Q: How does a small protein hold a site that combines an exposed strand edge, which needs backbone hydrogen bonds, with a helix mixing greasy and charged side chains? The target is a DUF922 domain-containing protein from unclassified Gemmatimonadota, and the binder is an 87-residue minibinder.

Target sequence: MVQSDLVADQAFPWSAGRPLAWRDFQGSPPSEGSEGAKISYTLYSGWKCRGEVFEFRVIVGFRPRQSWVKAMVLNDSTQRRTILGHEQTHFDLAEVHARRMRRAFGDLVRPCARTDADLSAVAQRLALEEKAEQRRYDTETNHGLLADHQAAWSRDVTRRLGGS

Starting binder: MSRYFSMILRASYNGDDYFTEFIFKFDNGTFVIRIKENSDGSFMVSAEADGNEIFSLFFKNEEELAKKMEDVLEYLEEFFKEFYKKR

A: The binder lays its first strand along the target's I39 to W47, while its sheet and helix cover the target helix around A117 to R135. All structures and binding outcomes here are computed, not measured.

Q: Take the binder's E to D at position 62 and L to R at position 73. E62 pairs with target R135, and L73 rests on target S120 and A121. Would this mutant outcompete its parent, the starting design?

A: Plausibly not; they look evenly matched. Neither new residue keeps a lasting contact, and the binder repositions. The contacts don't explain the tie. The parent stays.

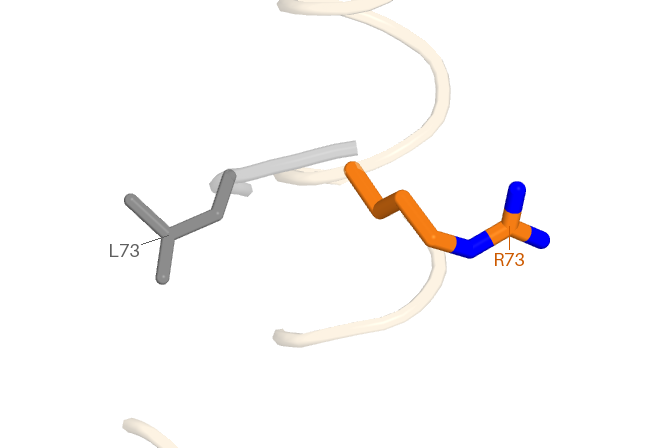
L to R at position 73, with the old binder overlaid on the new pose, old side chain gray and new orange; target residues, blue in close-ups, are too distant to appear. The close-ups each come from a single predicted structure, whose polar contacts are dashed; only those that persist from model to model count as bonds in the text.

Q: Which direction does binding move with F to I at position 5 and E to K at position 37? F5 touches target D116, and E37 pairs with target K131 and R135.

A: Nowhere; the prediction stays flat, so the parent remains. I5 still meets D116, but K37 loses the salt bridges. The binder shifts, trading backbone bonds to target S45 and W47 for ones to C49 and G51, which may compensate.

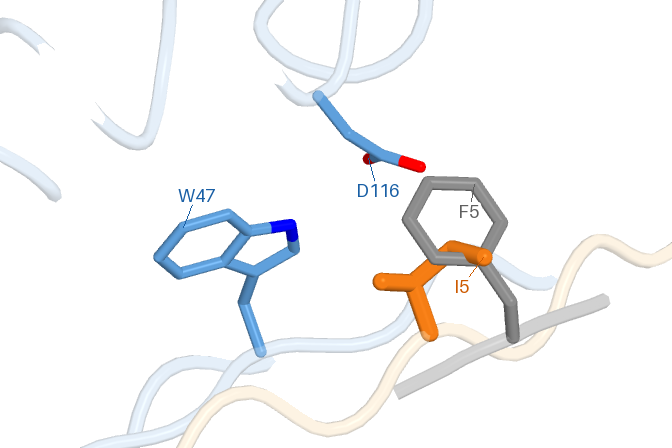
F to I at position 5, with target W47 and D116.

Q: Tell me whether I to D at position 8, on the first strand against target M1, gains or loses affinity.

A: Neither; predicted affinity is unchanged, and the parent stands. D8 gives up that contact and sits near the like-charged target D5, suggesting a tolerant position.

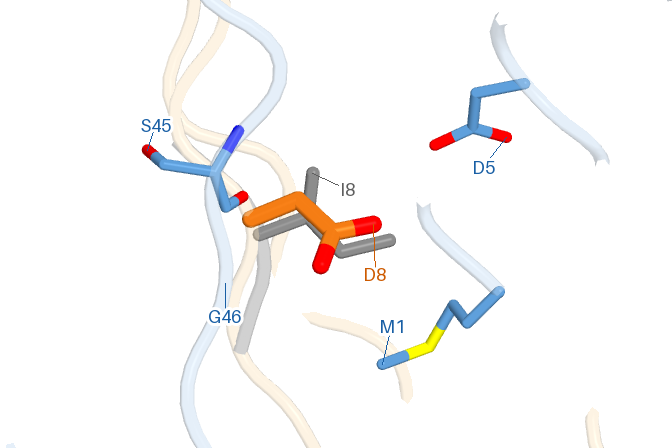
I to D at position 8, with target M1, D5, S45 and G46.

Q: Next are S to E at position 6, which grazes target M1, W47 and K48, and L to F at position 73, over target S120 and A121. Would this mutant beat the parent?

A: Yes, plausibly it would, and it becomes the parent. E6 lies against M1 and K48, whose positive charge may suit it. F73 makes no lasting contact in this model, and neither change can take sole credit.

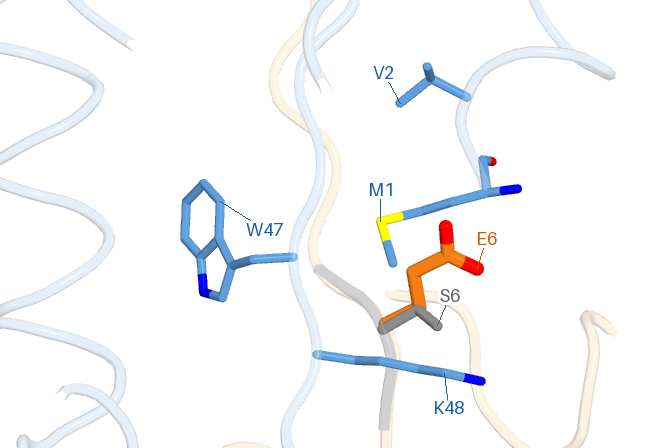
S to E at position 6, with target M1, V2, W47 and K48.

Q: Where does binding go with R to K at position 10 and M to L at position 69? R10 pairs with target D9 and touches T42 and Y44, near R63. Helix residue M69 has no firm partner.

A: Upward, in the prediction, and both changes carry forward. K10 keeps the same contacts, while L69 settles against target Q124 and R125. Packing on their carbon stems could help, though it isn't tested alone.

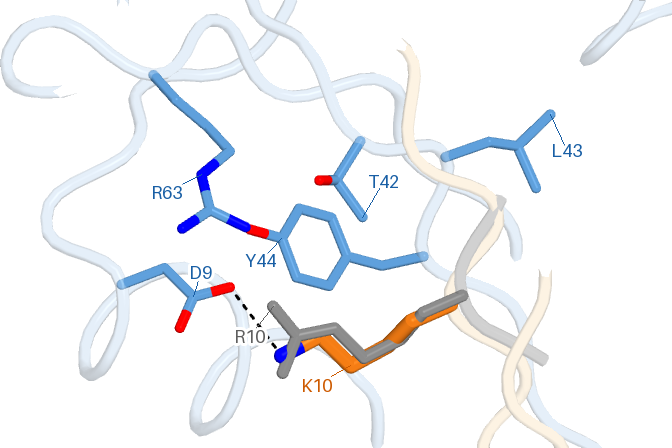
R to K at position 10, with target D9, T42, Y44 and R63.

Q: Does affinity rise or fall with Y to F at position 13 and E to L at position 37? Y13 nestles among target I39, Y41 and H90 and hydrogen-bonds to D138. E37 pairs with target K131 and R135.

A: Predicted affinity falls, so the parent stays. The binder shifts, F13 loses I39, H90 and D138, and L37 only brushes target Q124. Losing the hydroxyl or the salt bridges could be responsible.

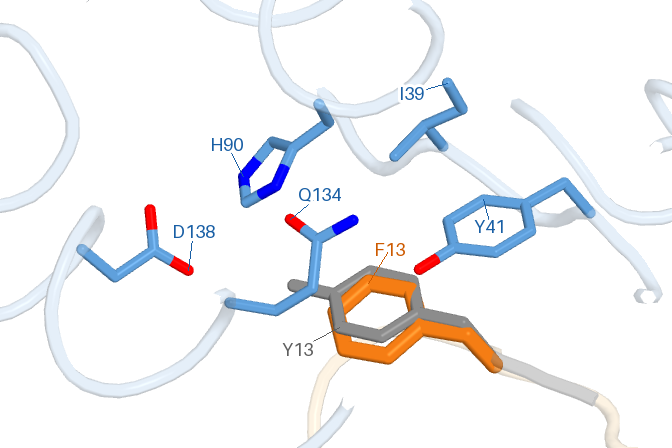
Y to F at position 13, with target I39, Y41, H90 and D138.

Q: Consider A to R at position 11, F to M at position 73 and E to D at position 74. A11 bonds to target L43 through its backbone. In the current parent, F73 covers target A117, S120, A121 and Q124, and E74 skims A117. Would this mutant win?

A: No, plausibly it would lose by a wide margin, and it is dropped. R11 keeps the backbone bond and reaches target A127, which binder Y18 releases as the binder moves. M73 and D74 lose contact. Crowding at 11 and the missing ring are both possible causes.

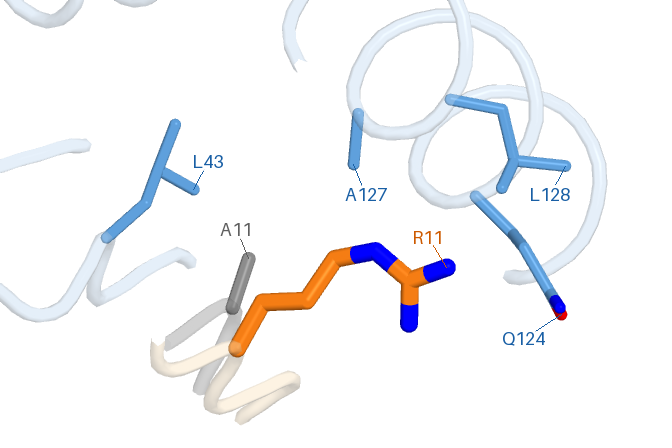
A to R at position 11, with target L43, Q124, A127 and L128.

Q: Which way does binding move with A to V at position 11, opposite target L43, and N to S at position 14, lightly touching target K38, I39, S40 and Q66?

A: Downward, as modelled; the parent remains. V11 touches target A127 and S14 hydrogen-bonds to K38 and S40, but binder Y13 loses contacts with I39, S40 and D138. Extra bulk at 11 may disturb the strand's seating.

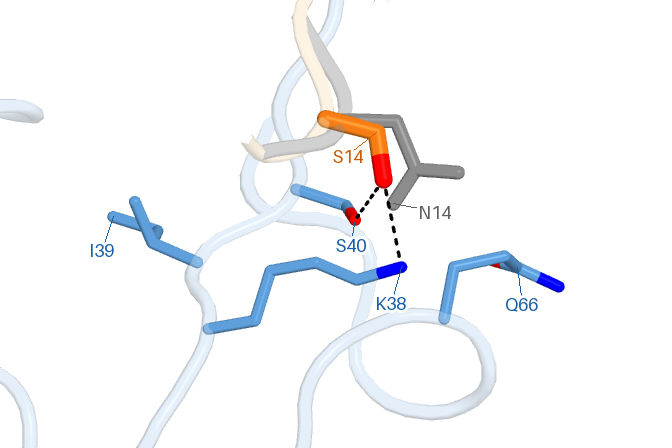
N to S at position 14, with target K38, I39, S40 and Q66.

Q: Is affinity gained or lost with E to Y at position 6, Y to F at position 13 and L to V at position 69? E6 lies near target D5, Y13 among I39, Y41 and H90, and L69 against Q124 and R125.

A: It is predicted to be lost, so nothing carries forward. Y6 meets target M1, F13 touches Y41 and Q134, and V69 loses contact. Valine may be too short, though the three effects can't be separated.

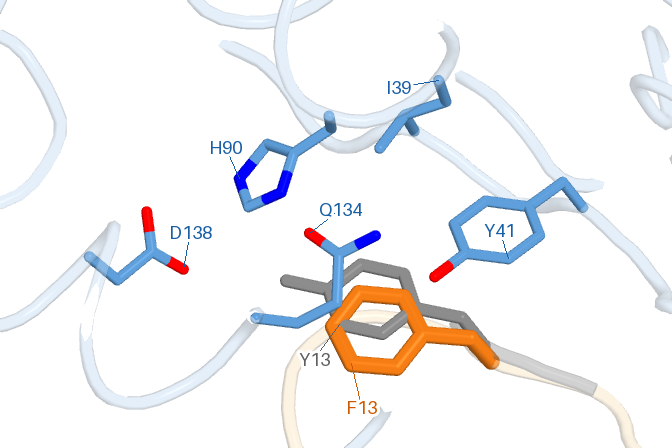
Y to F at position 13, with target I39, Y41, H90, Q134 and D138.

Q: Would F to D at position 5 with F to L at position 73 outcompete the parent? F5 now just brushes target K48, while F73 spans target A117, S120, A121 and Q124.

A: No, plausibly it would lose, leaving the parent in place. D5 still brushes K48, but L73 keeps only A117 and S120. Reduced coverage of the helix is a likely contributor.

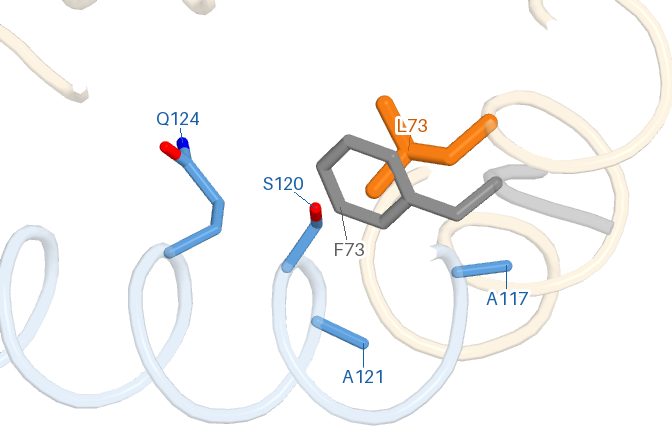
F to L at position 73, with target A117, S120, A121 and Q124.

Q: Which direction does binding take with Y to F at position 13 alone? Y13 sits among target I39, Y41 and H90, bonded to D138.

A: Upward, by prediction, making this the parent. F13 loses the bonds to D138 and S40, but keeps its packing and adds target Q134. The pocket seems to need the ring more than the hydroxyl, so the earlier losses with F13 probably involve the accompanying changes.

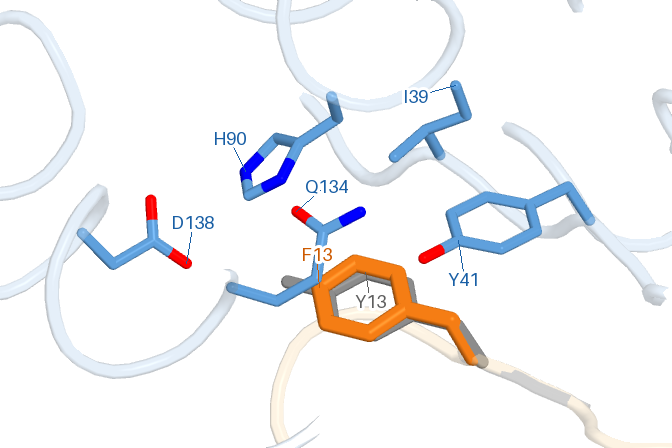
Y to F at position 13, with target I39, Y41, H90, Q134 and D138.

Q: Tell me how affinity responds to Y to R at position 18, I to W at position 35 and F to M at position 73. Y18 hydrogen-bonds to target A127 and E130 and leans on K131. I35 touches target Q124, and F73 covers A117, S120, A121 and Q124.

A: Predicted affinity drops sharply, and the parent stays. The binder moves: R18 pairs with target D138, W35 meets L128, and M73 slides to R125 and L128. The new salt bridge apparently cannot make up for the disrupted fit.

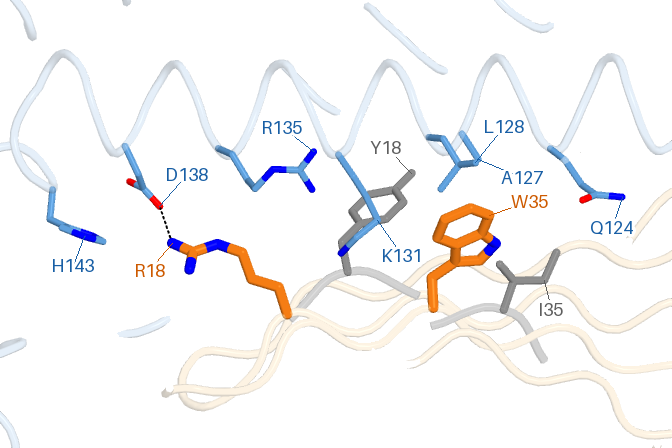
Y to R at position 18 and I to W at position 35, with target Q124, A127, L128, K131, R135 and D138.

Q: Would M to V at position 7, which rests on target W47, beat the parent?

A: Yes, plausibly it would, and it carries forward. V7 keeps that packing, bonds to W47's backbone and touches target D116. Valine's branched side chain favors strands, which may steady the pairing.

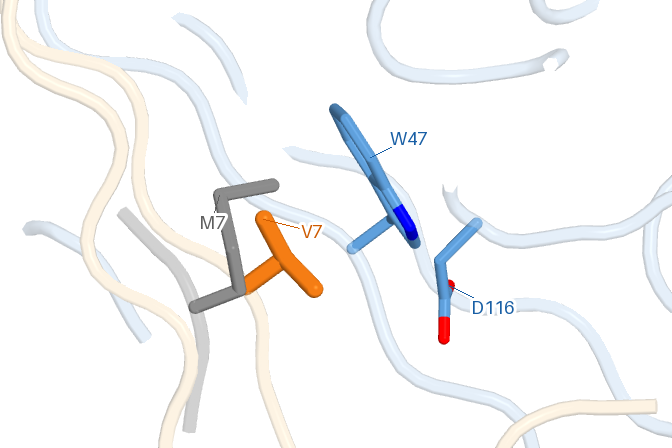
M to V at position 7, with target W47 and D116.

Q: Where does binding move with E to Y at position 77? E77 touches target A117 and bonds to its backbone, near the like-charged D116.

A: Nowhere; it is predicted to stay flat, and the parent is kept. Y77 lies against D116 and A117 and hydrogen-bonds to target S120, apparently an even trade.

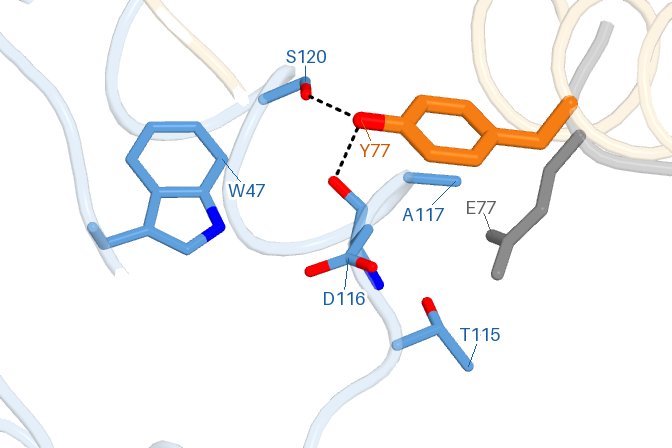
E to Y at position 77, with target D116, A117 and S120.

Q: Does affinity go up or down with F to L at position 5, E to K at position 70 and V to M at position 72? F5 grazes target K48, E70 touches target A121 and pairs with R125, and V72 has no target partner.

A: It gains predicted affinity and becomes the parent. K70 forms a salt bridge with target D118, L5 still grazes K48, and M72 stays uninvolved. The new charge pairing may help, but it isn't isolated.

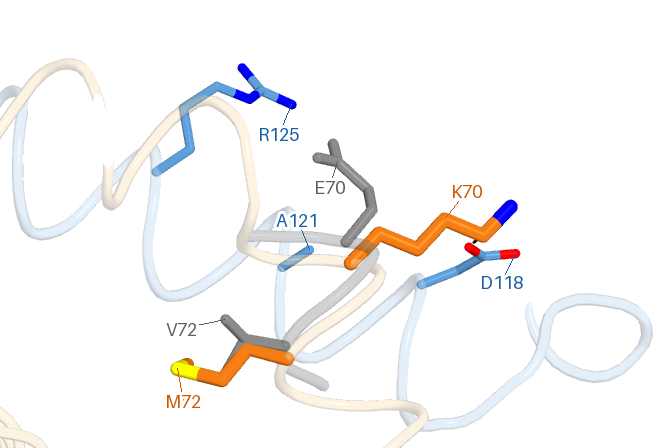
E to K at position 70 and V to M at position 72, with target D118, A121 and R125.

Q: Which design comes out best overall?

A: That last mutant, predicted to bind far better than the start, with a confidently modelled interface.

Final binder: MSRYLEVILKASFNGDDYFTEFIFKFDNGTFVIRIKENSDGSFMVSAEADGNEIFSLFFKNEEELAKKLKDMFEYLEEFFKEFYKKR

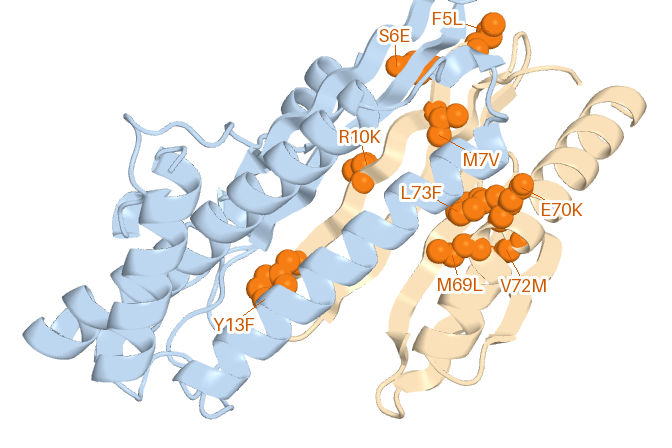
The final complex, target pale blue and binder pale orange, with side chains that differ from the start as orange spheres.

Q: What does this target want from a binder?

A: The predictions favor a strand whose backbone, from binder positions 7 to 15, pairs with the target's edge. The clearest preferences, each from a single change, are valine at 7 against target W47 and phenylalanine at 13 among target I39, Y41 and H90.

Mutants with several changes suggest keeping alanine at 11, tyrosine at 18, and leucine at 69 and phenylalanine at 73 against the target helix. Binder E6, K10, E37 and K70 sit by opposite charges on target K48, D9, K131 and D118, though some salt bridges appear dispensable. Positions 8 and 77 tolerate the changes tried. The predictions argue against bulk at 11, arginine at 18, valine at 69 and replacing the ring at 73.